# A minibinder against a DUF3888 protein from Solitalea canadensis

The starting design is a 65-residue minibinder that sits on a loop-rich surface of a DUF3888 domain-containing protein from Solitalea canadensis. All structures are computed, and the effects on binding are estimates that no experiment has tested.

Target sequence: MKSRKYGFILVVILIFCLNYKDCFSQTMDSVRVYAVHMNILYRWSLTKALIPGAVEPIVLTDSNRLNKLYSSIIDSVRTGKGKKIKSNYPFDLRLYFEFFENGMVTKEIGFTAQNEMFVNRCLYPYDKQKLKCLDEYIPDLTVTLGVK

Starting design: MPIIEMPREEMETLFEKLGLPSFGGLSLEEAVEAIEERPPDDPRFEAFAAAIRANPDAKLFVPDD

Co-folded model of the target and the binder:
């Protein structure tokens, strides 16, 4: 078989597939972090709509670290099985993450005053002390939250 | 912006008397409305509700113990 053309074609296909994957892979380009003290009761519950008025966001733009931040929260902070959020769940946020891809929020993680973690329409138990692992990404986060 | 501090045990006593869930998911507005609707036999909670009504930006701090 005069196969040098097939070797070149395979390499071109492989390069094309690698580039094609990159074109379809979305990477997080930024995250906004809203953090307030967990032991404060506010006049109004801090929904997603209201928490931006209560505190200035911390904005992280180091895209190389944002997937690791997200996976640290999902894999290390969360401690058990999720349950579907009831339609009347009284959202009252204390820590809220918005992960952006191409100018759009594509992932969100919330931590409520009820000590529950919200991801993808599910509530999860979490270990509050594991939030200390996030101080590497967000300086003084656990001080801001009042987590000892 | 006034911050009112309440010991956790006192807050839990208030919420139990009002039949409210534990801390979280309840706003100060909802707590004050509950006190006004079913006044407890304790003038401290009436004074608390009046203080919140007089200070629209008030926050309640409930430290960990």

The binder meets the target's loop from His37 to Trp44 on both sides. Its second strand and the adjoining loop, Lys59 to Val62, form backbone hydrogen bonds with the target's Leu41 and Asn39, while Leu28 and Glu29 in its second helix do the same with the target's Tyr42 and Arg43. Each round alters the running best, initially this design.

## The target's Leu41 and its neighbors

The first round combines Phe23→Ala and Leu28→Met. The binder's Phe23, in a loop, rests against the target's Asn39 and Leu41. Its Leu28 touches Leu41, Tyr42 and Arg43. The pair is predicted to be severely damaging and is dropped. The model no longer places the binder reliably. Removing the ring probably uncovers a hydrophobic surface, though methionine may contribute too.

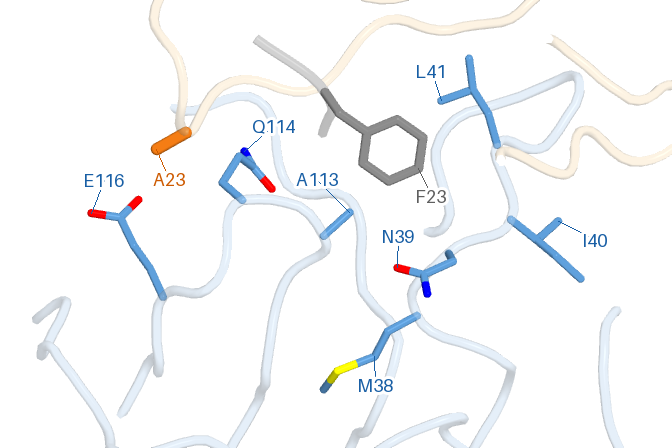
Phe23→Ala laid onto the earlier pose near the target's Asn39, Ile40 and Leu41, with the old side chain gray, the new one orange and target residues blue. These views use one predicted model apiece and draw its polar contacts as dashes; the description keeps to bonds found in a majority of the models.

Lys59→Val alters a strand residue that lies against the target's Ile40 and Tyr42. The change is expected to enhance affinity and enters the running best. Valine keeps the same partners, so the contacts alone do not explain the gain. Plausibly, its branched side chain favors a strand and suits these nonpolar neighbors better than a flexible, charged one.

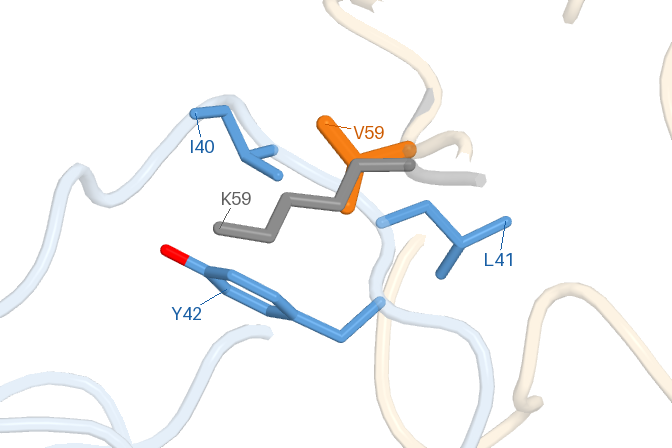
Lys59→Val beside the target's Ile40, Leu41 and Tyr42.

## Around the target's Tyr42 and Arg43

Glu29→Pro comes together with Ala58→Phe. The binder's Glu29 makes a backbone hydrogen bond and a salt bridge with the target's Arg43 and leans on Trp44, while Ala58, in a loop, only grazes Arg43. This round is predicted to impair binding greatly and is not kept. No dependable pose emerges. Proline has neither a backbone NH to donate nor a charge, and phenylalanine may crowd the arginine; either could be responsible.

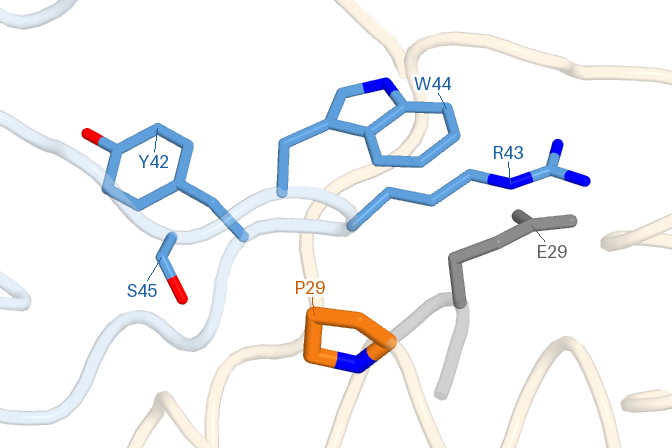
Glu29→Pro near the target's Tyr42, Arg43 and Trp44.

Val59→Tyr and Leu60→Val alter adjacent strand positions. Val59 contacts the target's Ile40 and Tyr42, and Leu60 both pairs with Leu41 through the backbone and presses against it. A large reduction in affinity is expected, so the running best stands. Tyr59 touches only Ile40, and Val60 keeps the backbone bond without the packing. The binder's Phe23 and Phe61 also lose touch with Ile40. Lengthening one side chain while shortening the next seems to spoil the fit.

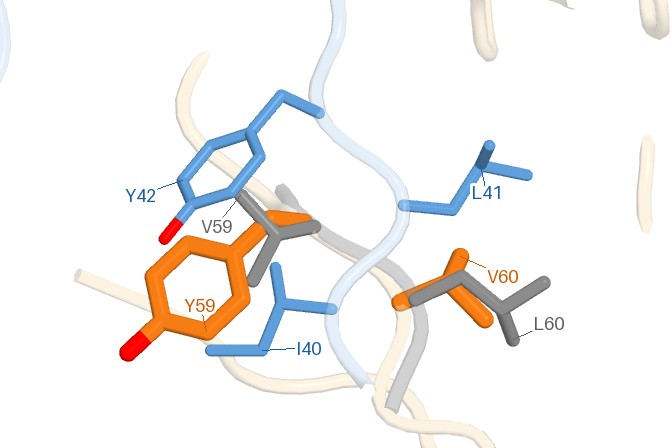
Val59→Tyr and Leu60→Val against the target's Ile40, Leu41 and Tyr42.

Pro56→Leu replaces a loop residue whose backbone accepts a hydrogen bond from the target's Arg43. It is predicted to be highly damaging and is discarded. The binder's position becomes uncertain. Leucine has the same backbone carbonyl, so the likely loss is proline's rigidity, which may hold the loop in shape.

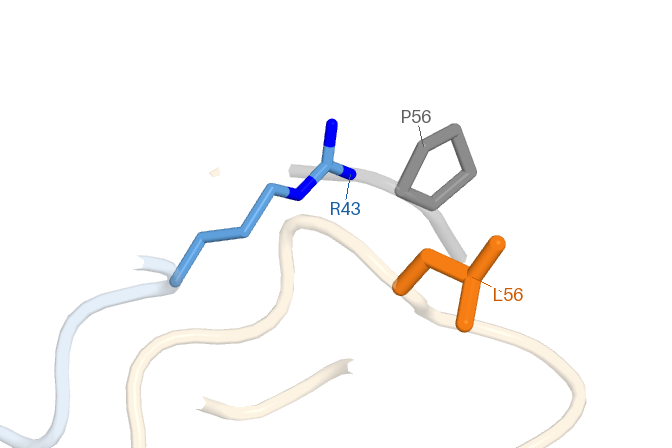
Pro56→Leu next to the target's Arg43.

## The target's Asn39 and the loop beyond it

The next round joins Phe23→Tyr with Glu29→Ala. In the running best, Phe23 covers the target's Asn39, Ile40 and Leu41, and Glu29 still engages Arg43 and Trp44. Together the changes are expected to reduce affinity sharply, and neither is retained. Tyr23 reaches only Leu41. Ala29 keeps the backbone bond and packs against Arg43 and Trp44, but the salt bridge is gone, as is the bond from the binder's Gly25 to the target's Asp92. The added hydroxyl and the missing charge are both plausible causes.

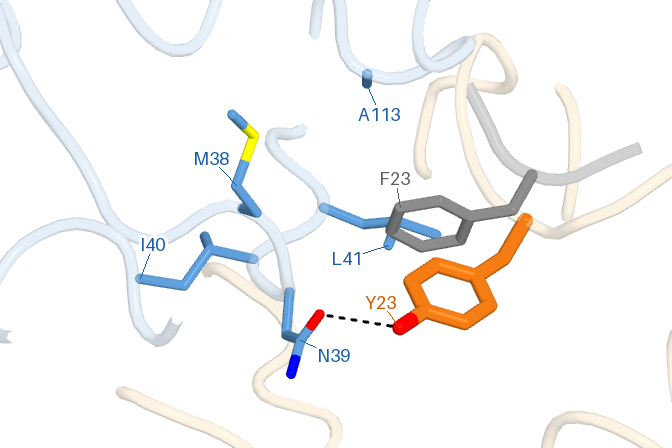
Phe23→Tyr near the target's Asn39, Ile40 and Leu41.

Arg8→Lys, in the first helix, changes a residue that hydrogen bonds to the target's Asn39. This is predicted to impair binding, and arginine stays. Lysine makes no lasting contact with the target. Since the charge is unchanged, arginine's reach and broad hydrogen-bonding head probably matter.

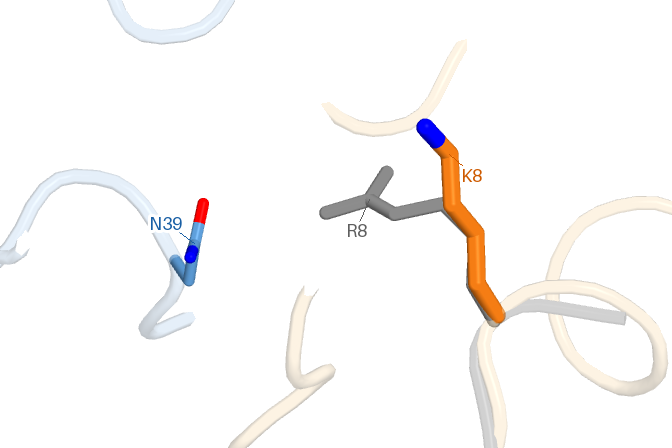
Arg8→Lys by the target's Asn39.

Phe23→Tyr is tried again, now with Val62→Ile. Phe23 lies across the target's Asn39 to Leu41, and Val62 pairs with the Asn39 backbone. The combination is predicted to be very damaging and is set aside. Ile62 preserves the pairing, but Tyr23 barely reaches Leu41, and the binder's Arg8 and Gly25 lose their hydrogen bonds to the target. Tyrosine has lost packing in both combinations, suggesting that its hydroxyl fits poorly, although it is never tested alone.

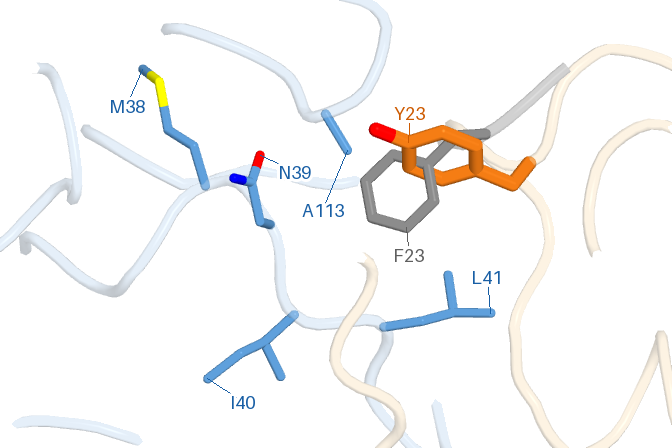
Phe23→Tyr beside the target's Met38, Asn39, Ile40 and Leu41.

Val62→Thr and Asp64→Glu both fall in the binder's tail, where Val62 bonds to the target's Asn39 backbone and Asp64 also hydrogen bonds to Asn39. The pair is predicted to be advantageous, and both join Val59 in the running best. Thr62 keeps the pairing and adds a side-chain bond to the Asn39 backbone, whereas Glu64 only brushes that residue. Elsewhere, the binder's Phe15 meets the target's Leu41, Phe23 reaches Met38, and Gly24 bonds to Gln114 as Gly25 releases Asp92. Threonine offers a hydroxyl on a valine-like frame, a plausible benefit, but its share cannot be separated from glutamate's.

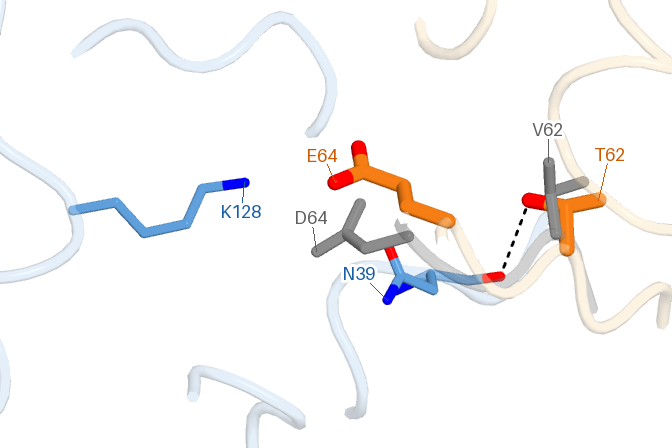
Val62→Thr and Asp64→Glu with the target's Asn39 and Lys128.

## Across the target's loop, from Met38 to Trp44

Leu60→Gln puts an amide where the binder's strand pairs with and packs against the target's Leu41. Affinity is expected to fall steeply, and the change is rejected. The model finds no convincing arrangement for the complex. A polar group against leucine probably gives up water without gaining a hydrogen-bond partner.

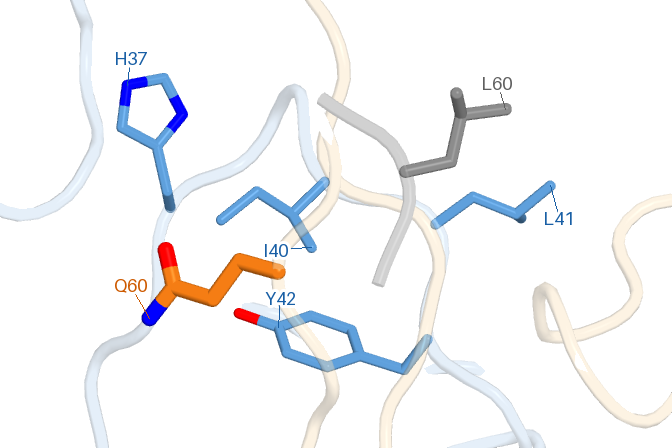
Leu60→Gln laid onto the earlier pose near the target's Ile40, Leu41 and Tyr42.

Arg8→Glu is paired with Ser27→Leu. The binder's Arg8 bonds to the target's Asn39, while Ser27, in a loop, now bonds to the Arg43 backbone and touches Trp44. The prediction is that binding is badly impaired, so neither carries forward. There is no trustworthy pose to inspect. Glutamate lacks arginine's donor groups and leucine lacks serine's hydroxyl, so both bonds may be lost.

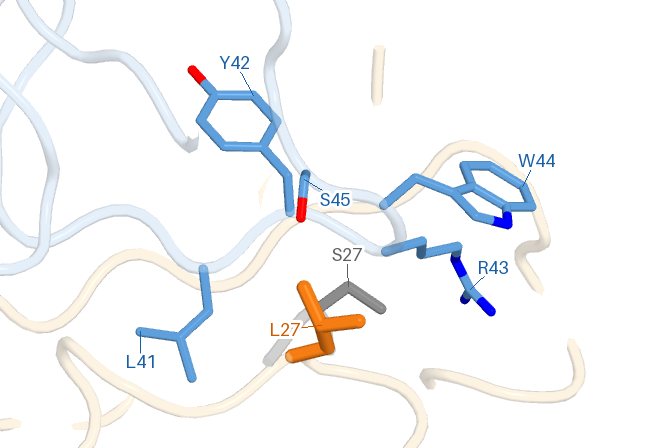
Ser27→Leu near the target's Tyr42, Arg43 and Trp44.

Phe23→Asp alone replaces the ring, which now spans the target's Met38 to Leu41 and Ala113. The change is predicted to be strongly damaging and is left behind. Asp23 just skims Ala113 and Gln114. The binder's Gly24 loses its bond to the target's Gln114, and its Ser27 and Asn55 lose theirs to Arg43. A small, charged side chain apparently cannot cover this largely nonpolar patch.

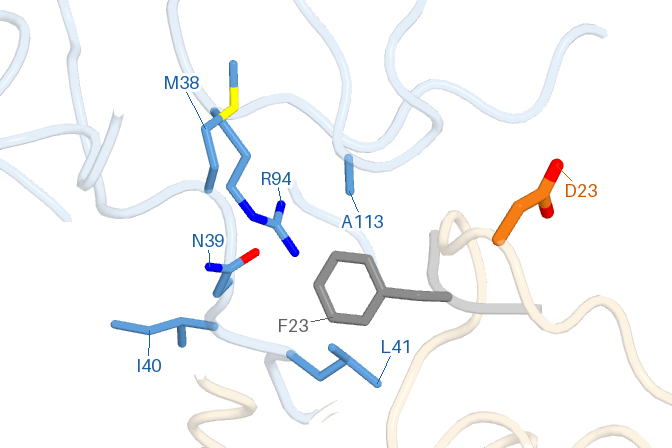
Phe23→Asp among the target's Met38, Ile40, Leu41, Arg94 and Ala113.

Leu60→Asp introduces a charge at the strand position resting on the target's Leu41. It is expected to reduce affinity greatly, and leucine remains. The binder has no well-defined placement. Together with glutamine and valine, this suggests that the site needs both nonpolar character and sufficient length.

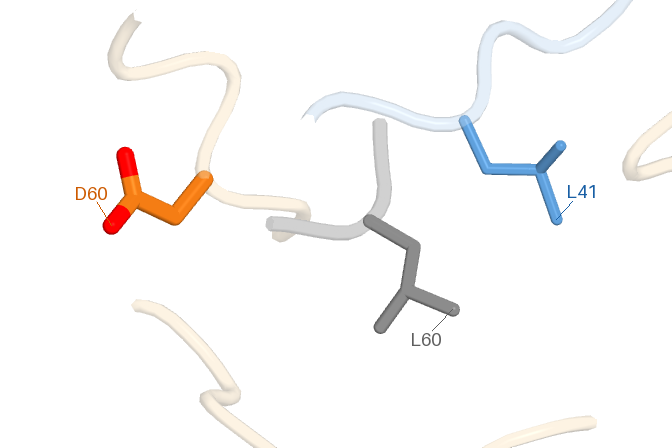
Leu60→Asp laid onto the earlier pose beside the target's Leu41.

Val59→Lys restores the original residue where valine touches the target's Ile40 and Tyr42. In this background, the reversal is predicted to impair binding severely and is not adopted. Lysine again contacts both residues, so the difference probably lies in strand preference or the cost of partly burying a charge.

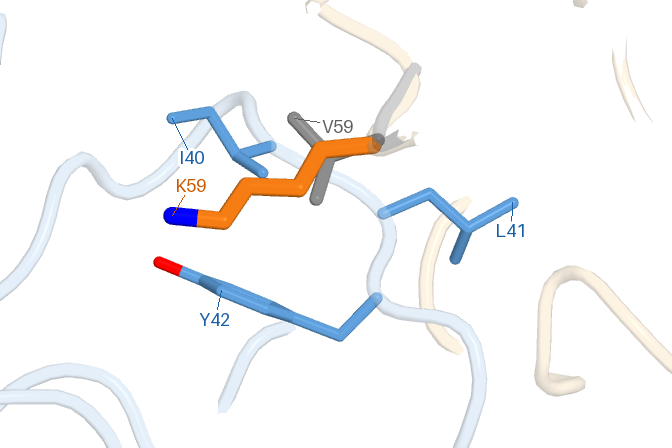
Val59→Lys alongside the target's Ile40, Leu41 and Tyr42.

Pro56→Asp revisits the loop residue whose backbone binds the target's Arg43. A reduction in affinity is expected, and proline is kept. Asp56 retains the backbone bond but forms no salt bridge. The binder's Gly24 and Ser27 lose their bonds to the target's Gln114 and Arg43, while Gly25 regains Asp92. As with leucine, a looser loop is a reasonable explanation.

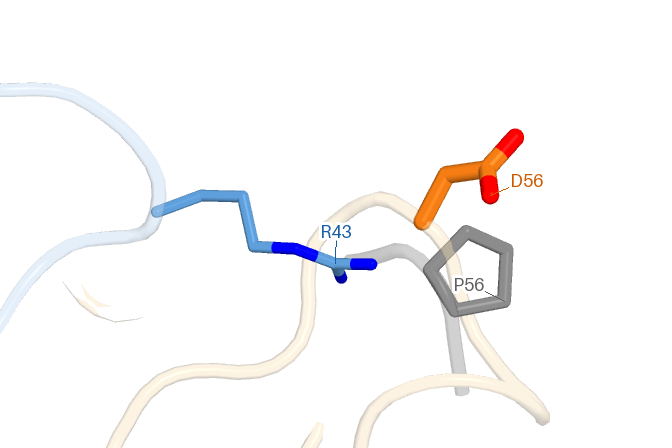
Pro56→Asp near the target's Arg43.

Phe23→Asn is combined with Asp57→Thr. Phe23 covers the target's Met38 to Leu41 and Ala113, and Asp57, in a loop, scarcely touches Arg43. The round is predicted to be heavily damaging and leaves the running best unchanged. Asn23 only grazes Ala113 and Gln114, Thr57 has no stable contact, and the binder's Gly24 and Ser27 lose their bonds to the target. The resemblance to Asp23 points to the missing ring, though threonine may add to the loss.

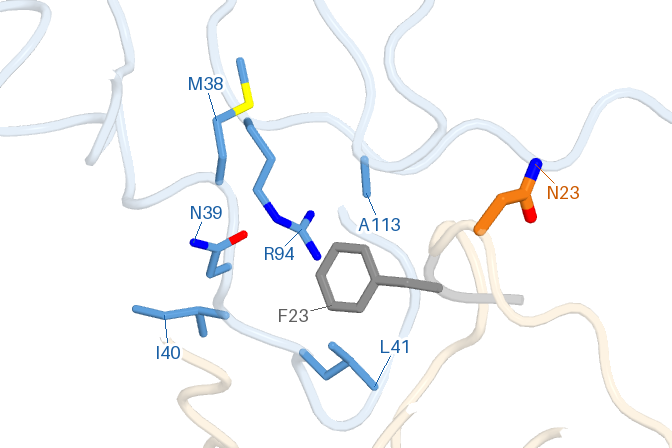
Phe23→Asn near the target's Met38, Ile40, Leu41, Arg94 and Ala113.

## The whole interface

The best design overall carries Lys59→Val, Val62→Thr and Asp64→Glu. It is predicted to improve binding over the start, and its interface is modeled with confidence.

Final design: MPIIEMPREEMETLFEKLGLPSFGGLSLEEAVEAIEERPPDDPRFEAFAAAIRANPDAVLFTPED

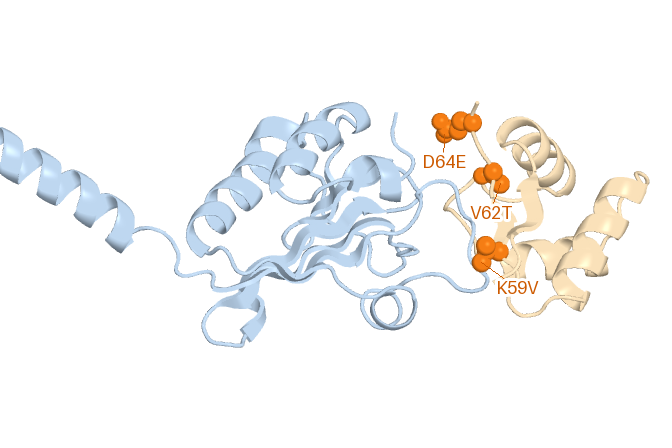
The final complex, with the target pale blue, the binder pale orange and the side chains that differ from the start as orange spheres.

The predictions favor a binder that pairs with the target's backbone at Asn39 and Leu41 to Arg43 and covers the neighboring nonpolar side chains. That means phenylalanine at binder position 23, leucine at 60 against the target's Leu41, and compact valine at 59 over Ile40 and Tyr42. Near the target's Asn39, they favor Arg8, and Thr62 together with Glu64. Around Arg43, they favor the rigid Pro56 and support keeping Ser27, Leu28 and Glu29, although those were only changed in combinations. They argue against small or polar residues at 23, polar or shorter ones at 60, lysine at 8 or 59, and giving up the proline at 56.